# Side-chain recognition between a minibinder and a KaiB domain

The target was a KaiB domain-containing protein from Bacteroidota.

Target sequence: MSSSPQYRLVLFVSGASPNSVRALNNLKQICEMHLKGNYKLEVVDVYQQPELAKQEQIIALPTLIKKSPTPTRHLIGDMSDRVKVLRGLGINPSDIAI

Starting minibinder sequence: SLTFEEYREKLRKALEGLPLFGLEFPEPEAYKNFSDKEIEEIAKEMAQKIIDQIPDEVSEDKKEEIYELAVNIYFLNGIWLKKKNQ

The predicted pose of the binder on its target:
Amino acid sequence: MSSSPQYRLVLFVSGASPNSVRALNNLKQICEMHLKGNYKLEVVDVYQQPELAKQEQIIALPTLIKKSPTPTRHLIGDMSDRVKVLRGLGINPSDIAI
Amino acid sequence: SLTFEEYREKLRKALEGLPLFGLEFPEPEAYKNFSDKEIEEIAKEMAQKIIDQIPDEVSEDKKEEIYELAVNIYFLNGIWLKKKNQ
Repeated sequence: MSSSPQYRLVLFVSGASPNSVRALNNLKQICEMHLKGNYKLEVVDVYQQPELAKQEQIIALPTLIKKSPTPTRHLIGDMSDRVKVLRGLGINPSDIAI
Repeated sequence: SLTFEEYREKLRKALEGLPLFGLEFPEPEAYKNFSDKEIEEIAKEMAQKIIDQIPDEVSEDKKEEIYELAVNIYFLNGIWLKKKNQ
């Protein structure tokens, strides 16, 4: 199971808008800093996959879903507040004290 | 009377500038087992969890607007999920 990362993440965005690009970049930085080698991040454009967004209960954008580890969590908003993102993912915030 | 997309846009605007919210939902496939009343109660619970995370400085009128929008969009989405999974 060495190739099965523990964190499975899906970011729902509205196309390639500046807000979407910013949210993705922020999230990538957080994941590489704190979850390197242990996550898989997928990006979904709600306008290209509207039924998937409804299936996943996306009511606002951008939204991050942590699919694993359980429980499933939705984080609604841009990903600029690193501490709040890490708390939402269940990651120890003290590891970001720089 | 509003569509799902109209509620989503209104909610997006109402939430603009507010802090990150964390929510937990039932698995999508579980909605086939819920009554419409249970879906409504889930929608109200989720909307209240959003309100509980909004700073106290935000007016009660704005909080009420967010609550009503969230209840409606969560309810519409839940009903959609129930139908899809039947």

All structures and binding outcomes described here were predicted by computation, and none was measured.

## 1. Candidate G22I

G22, in the binder's strand, only grazed target R73, H74 and L75. G22I was predicted to improve binding. The isoleucine lay against target K84 and G88, and the backbone of binder L20 gained a hydrogen bond to target K84. The branched hydrocarbon probably filled space that glycine had left empty beside the target helix. This candidate became the parent sequence.

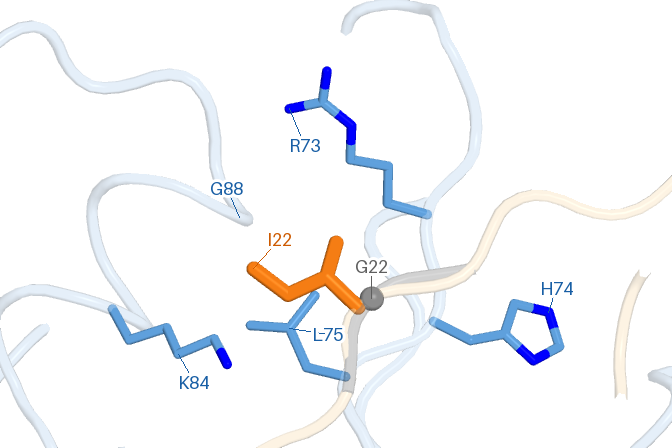
G22I beside target R73, H74, L75, K84 and G88, with the old side chain in gray, the new one in orange and target residues in blue. Only one of the repeated predictions is pictured each time, with dashes for its possible hydrogen bonds; the text goes by what most predictions agree on, which may be fewer bonds.

## 2. Candidate L81T

L81, in binder helix 4, rested against target Q55 and Q57. For this binder, L81T greatly hindered predicted binding. Threonine formed a hydrogen bond to Q57, but the backbone of binder P26 lost its own, and binder F4 and W80 parted from target K54 and E51, respectively. A small polar group apparently could not replace leucine's packing.

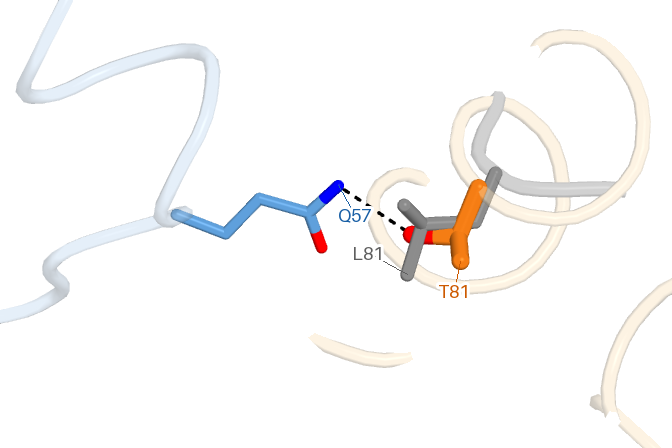
L81T near target Q57, with the old binder superimposed on the new pose.

## 3. Candidate W80V

W80, in binder helix 4, covered E51, K54 and Q55 on a target helix. With W80V, computed binding came out far weaker than for the parent sequence. Valine made no lasting contact with the target, and the salt bridge from binder K84 to target E51 disappeared. It was probably too short to reach the surface that the indole had spanned.

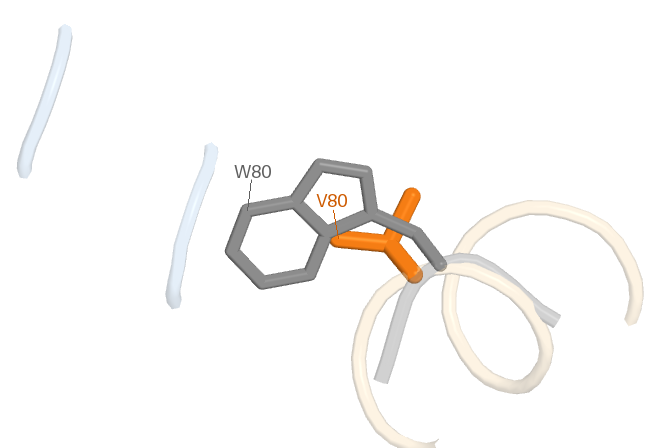
W80V, with the old binder superimposed on the new pose and no target residue near enough to show.

## 4. Candidate E29T

E29, in binder helix 2, had only marginal contact with target Q55. The E29T candidate roughly matched the parent sequence in predicted binding. Threonine found no steady partner, suggesting that this position contributed little, and the substitution was not kept.

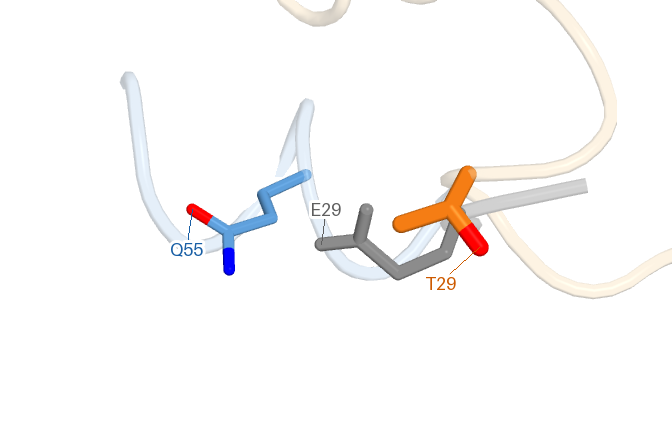
E29T near target Q55.

## 5. Candidate L20Q

L20, in a binder loop, nestled among target L75, I76, G77, M79, K84 and V85. L20Q weakened modelled binding. Glutamine kept the backbone hydrogen bond to target K84 and much of the packing, but lost L75 and I76. Burying an amide in this largely nonpolar patch probably carried a desolvation cost.

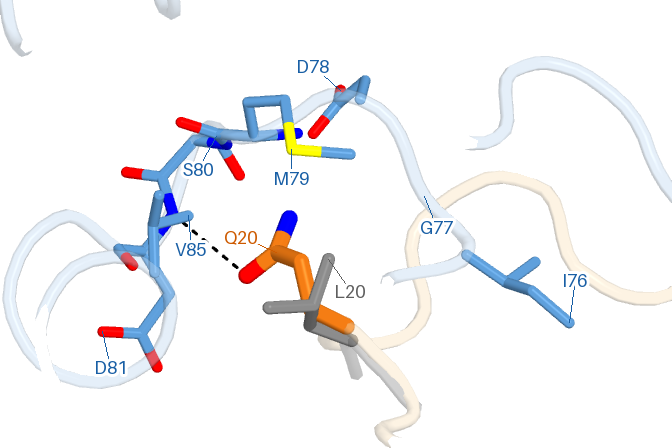
L20Q among target I76, G77, M79, V85 and their neighbors.

## 6. Candidate F4E

F4, in binder helix 1, leaned on target K54. For this binder, F4E was predicted to be about neutral for binding. Glutamate formed a salt bridge with K54, while binder R8 exchanged packing against target I59 for a hydrogen bond to the backbone of I58. Charge pairing seemed to compensate for the lost ring. The parent sequence retained F4.

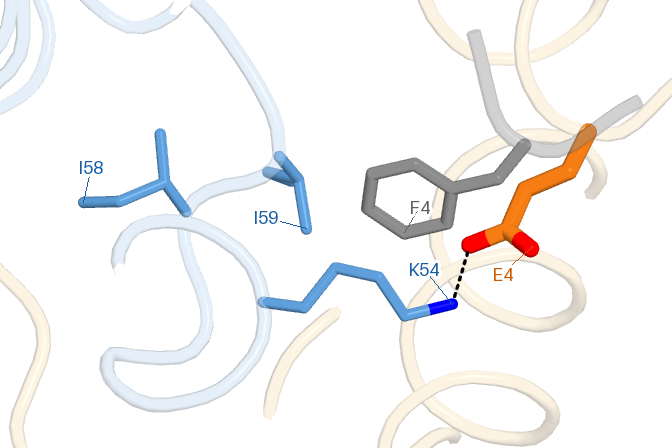
F4E beside target K54, I58 and I59.

## 7. Candidate N85Q

N85, near the end of binder helix 4, brushed target Q55. With N85Q, expected binding came out about equal to that of the parent sequence. The longer amide made no persistent contact, consistent with a position at the rim of the interface, and was not carried forward.

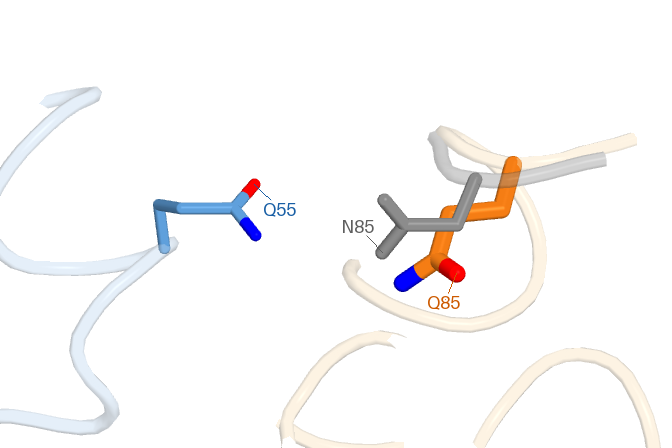
N85Q near target Q55.

## 8. Candidate E24D

E24, in the loop after the binder's strand, lay against target P71 and R73 and formed a salt bridge with the arginine. The E24D candidate stood about level with the parent sequence in the predictions. Aspartate lost the packing but kept that bridge, so charge may have mattered more than length. E24 was retained.

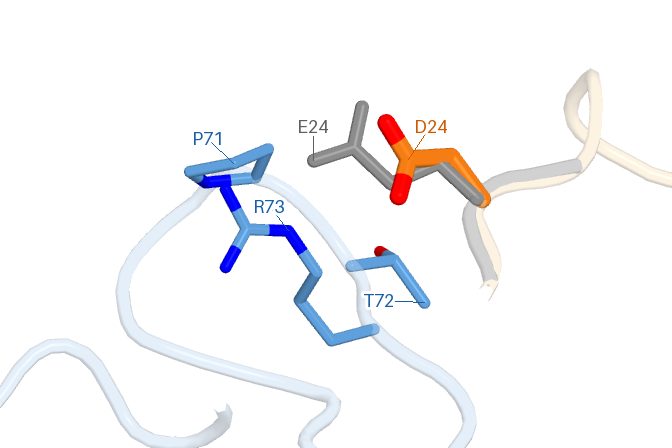
E24D beside target P71, T72 and R73.

## 9. Candidate N77W

N77, in binder helix 4, was hydrogen-bonded to the backbone of target K54. N77W sharply weakened predicted binding. Tryptophan gave up that bond and settled against target Q57, which lost both its hydrogen bond and its packing with binder Y31. The large ring probably crowded a site suited to a compact polar group.

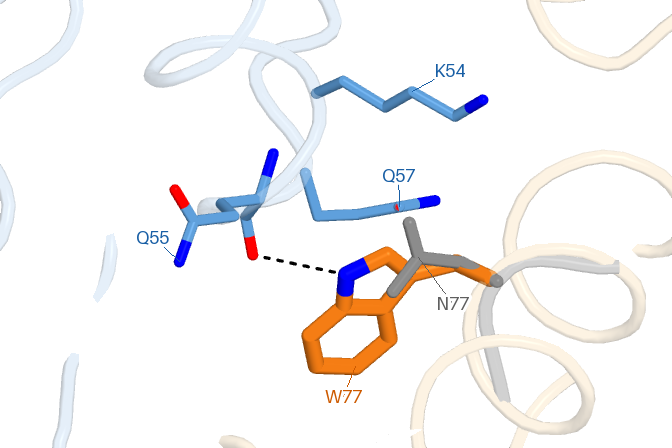
N77W beside target K54, Q55 and Q57, with the old binder superimposed on the new pose.

## 10. Candidate P26S

P26, in a binder loop, made a hydrogen bond through its backbone to target Q57. For this binder, P26S severely hindered computed binding. Serine held no stable contact, and binder E24, P28 and L81 lost packing against target R73, Q55 and Q57, respectively. Serine has the same backbone carbonyl, so proline's likely contribution was to hold the loop in shape.

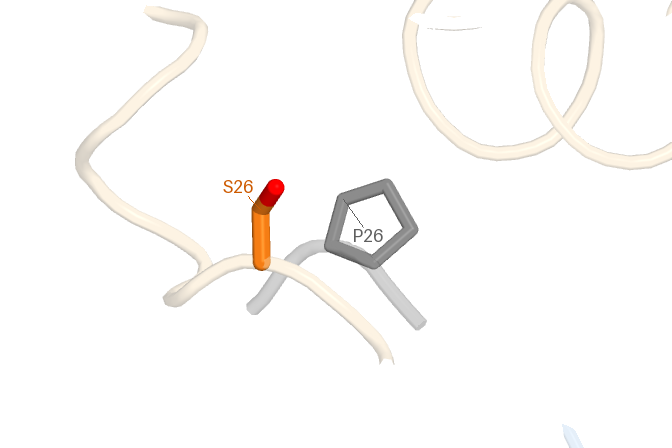
P26S, with no target residue near enough to show.

## 11. Candidate N77H

Histidine replaced binder N77, the helix 4 partner of the target K54 backbone. With N77H, modelled binding came out far weaker than for the parent sequence. Histidine preserved the hydrogen bond but, like tryptophan, pressed against target Q57, which this time lost its bond to binder P26. Both results suggested that extra bulk here disturbed the contacts around Q57.

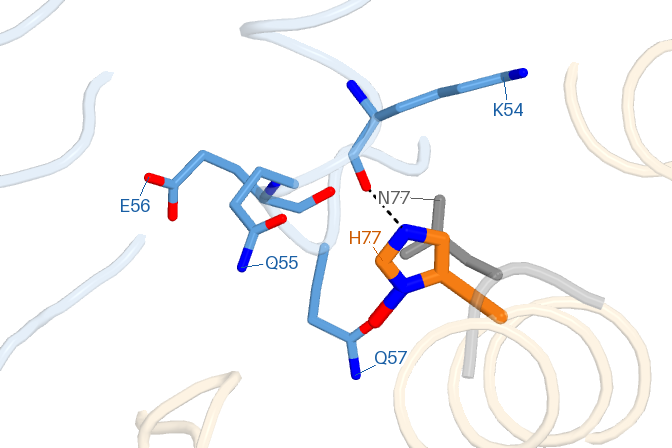
N77H beside target K54, Q55, E56 and Q57.

## 12. Candidate F4Q

Glutamine replaced binder F4, whose ring projected from helix 1 onto target K54. The F4Q candidate was predicted to underperform the parent sequence. Glutamine still touched K54, but binder K84 lost its salt bridge to target E51. Having neither phenylalanine's nonpolar face nor glutamate's charge, it probably offered the lysine less than either.

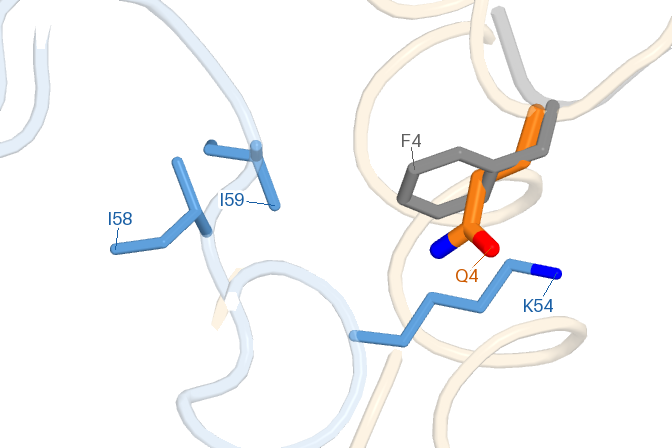
F4Q beside target K54, I58 and I59.

## 13. Candidate I22H

I22, in the binder's strand, contacted target K84 and G88. I22H was predicted to weaken binding. Histidine lay against target L75 instead, and the backbone of binder L20 lost its hydrogen bond to target K84. As with glycine, the likely shortcoming was a failure to engage the target helix.

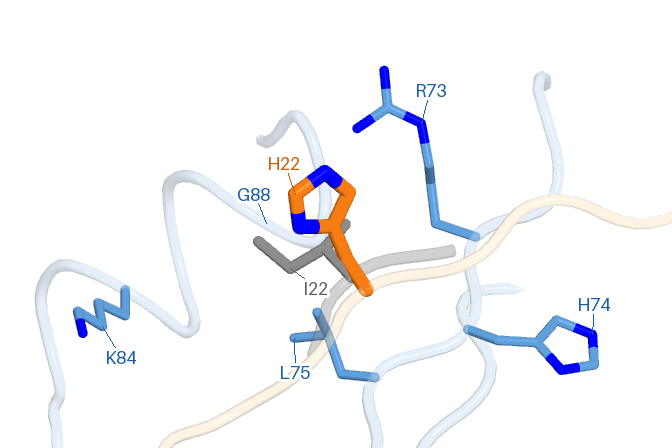
I22H among target R73, H74, L75, K84 and G88.

## 14. Candidate L23F

L23, in the binder's strand, paired with target H74 through a backbone-to-backbone hydrogen bond. For this binder, L23F hindered predicted binding. Phenylalanine kept the bond and added packing against target H74 and I76, although binder K84 lost its bridge to target E51. The contacts did not readily explain the result, since E24D had lost the same bridge without penalty.

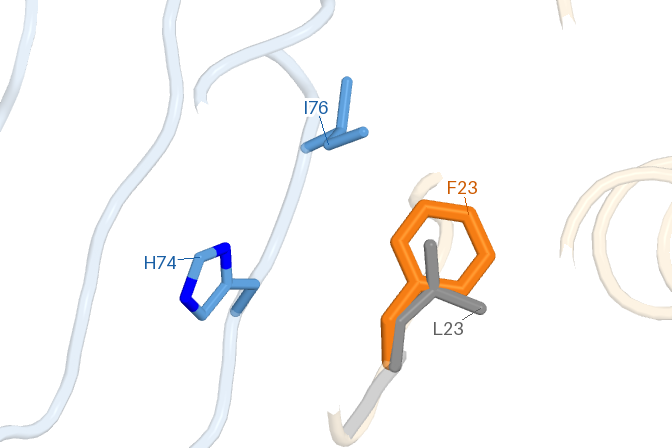
L23F beside target H74 and I76.

## 15. Candidate W80H

Histidine replaced binder W80, which reached from helix 4 across target E51, K54 and Q55. With W80H, computed binding came out weaker than for the parent sequence. The smaller ring reached only K54. The penalty was milder than with valine, suggesting that this position rewarded coverage of the target helix.

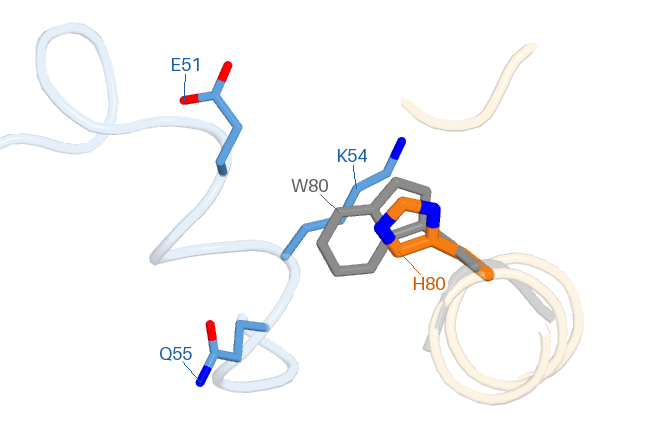
W80H beside target E51, K54 and Q55.

## 16. Candidate Y74F

Y74, in binder helix 4, sat against I59 in a target loop. The Y74F candidate outperformed the parent sequence in predicted binding. Phenylalanine kept that contact, while binder E5 gained a salt bridge to target K54 and binder K84 lost its bridge to target E51. The contacts offered no clear cause, though removing the hydroxyl may have made the ring easier to bury. Y74F joined G22I in the parent sequence.

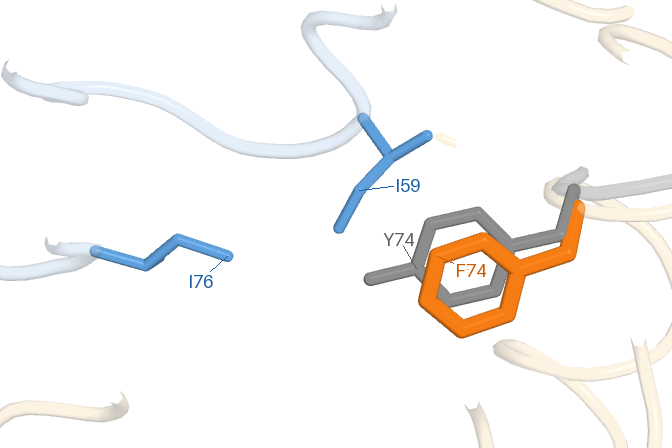
Y74F beside target I59 and I76.

## 17. Candidate R12T

R12, in binder helix 1, made only glancing contact with target N19 and L61. For this binder, R12T helped modelled binding. Threonine fitted against L61 and hydrogen-bonded to its backbone. Binder R8 gained packing against target V46 and I58, and binder E16 bonded to target N19, although binder E5 lost its salt bridge. The shorter side chain probably let the helix seat more closely. R12T entered the parent sequence.

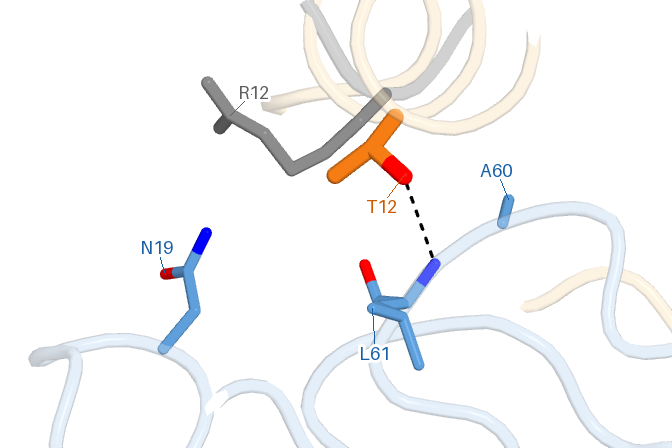
R12T beside target N19, A60 and L61.

## 18. Candidate F25L

F25, in a binder loop, rested against target Q57 and H74. With F25L, predicted binding came out about equal to that of the parent sequence. Leucine touched the same residues, while binder E27 gained a hydrogen bond to target T72. Nonpolar bulk seemed sufficient without an aromatic ring, but the substitution was not kept.

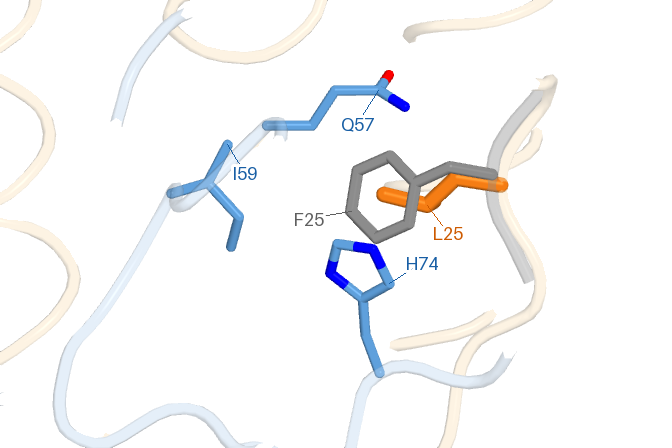
F25L beside target Q57, I59 and H74.

## 19. Candidate E5I

E5, in binder helix 1, now only skimmed target P50 and K54. The E5I candidate approximately matched the parent sequence in computed binding. Isoleucine made no sustained contact, so the glutamate had probably contributed little in this background. E5 was retained.

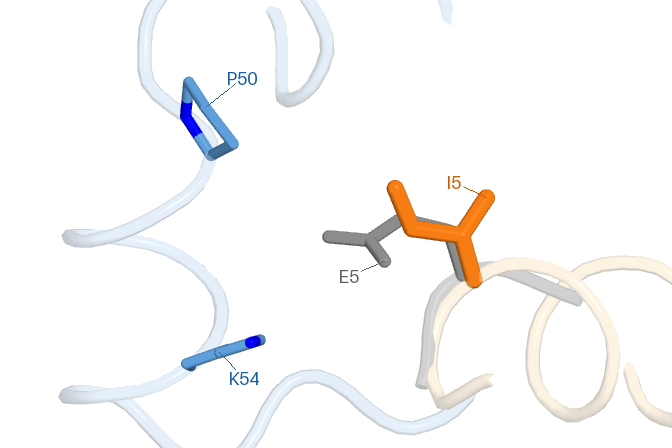
E5I near target P50 and K54.

## The resulting design

The best design was candidate 17, which combined G22I, Y74F and R12T. Its predicted binding ranked far above that of the starting sequence, and its interface was modelled with confidence.

Final sequence: SLTFEEYREKLTKALEGLPLFILEFPEPEAYKNFSDKEIEEIAKEMAQKIIDQIPDEVSEDKKEEIYELAVNIFFLNGIWLKKKNQ

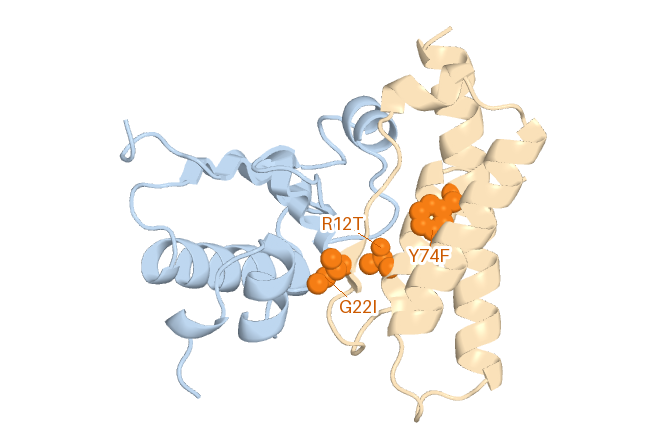
The final complex, with the target in pale blue, the binder in pale orange and the side chains from R12T, G22I and Y74F as orange spheres.

## What the predictions favored

Along the target strand, the predictions favored backbone pairing of binder F21 and L23 with target I76 and H74. Aliphatic side chains at binder positions 20 and 22 supported this pairing by covering the patch around target L75, K84, V85 and G88. Either acidic residue at position 24 could serve target R73.

Around target Q57 and the adjoining helix, the preferred binder had a rigid proline at 26, a compact asparagine at 77, a broad tryptophan at 80 and a leucine at 81, with Y31 supplying a hydrogen bond. Position 25 accepted phenylalanine or leucine, and position 4 could meet target K54 with a ring or a negative charge. The target loop from I58 to L61, contacted by binder R8, L11 and I73, was best matched with a nonpolar ring at 74 and a short, hydrogen-bonding threonine at 12.

The predictions weighed most heavily against rings at binder position 77, serine at 26, valine at 80 and threonine at 81. They also disfavored glutamine at 4 or 20, histidine at 22 or 80, and phenylalanine at 23. The substitutions tried at peripheral positions 5, 29 and 85 made little difference.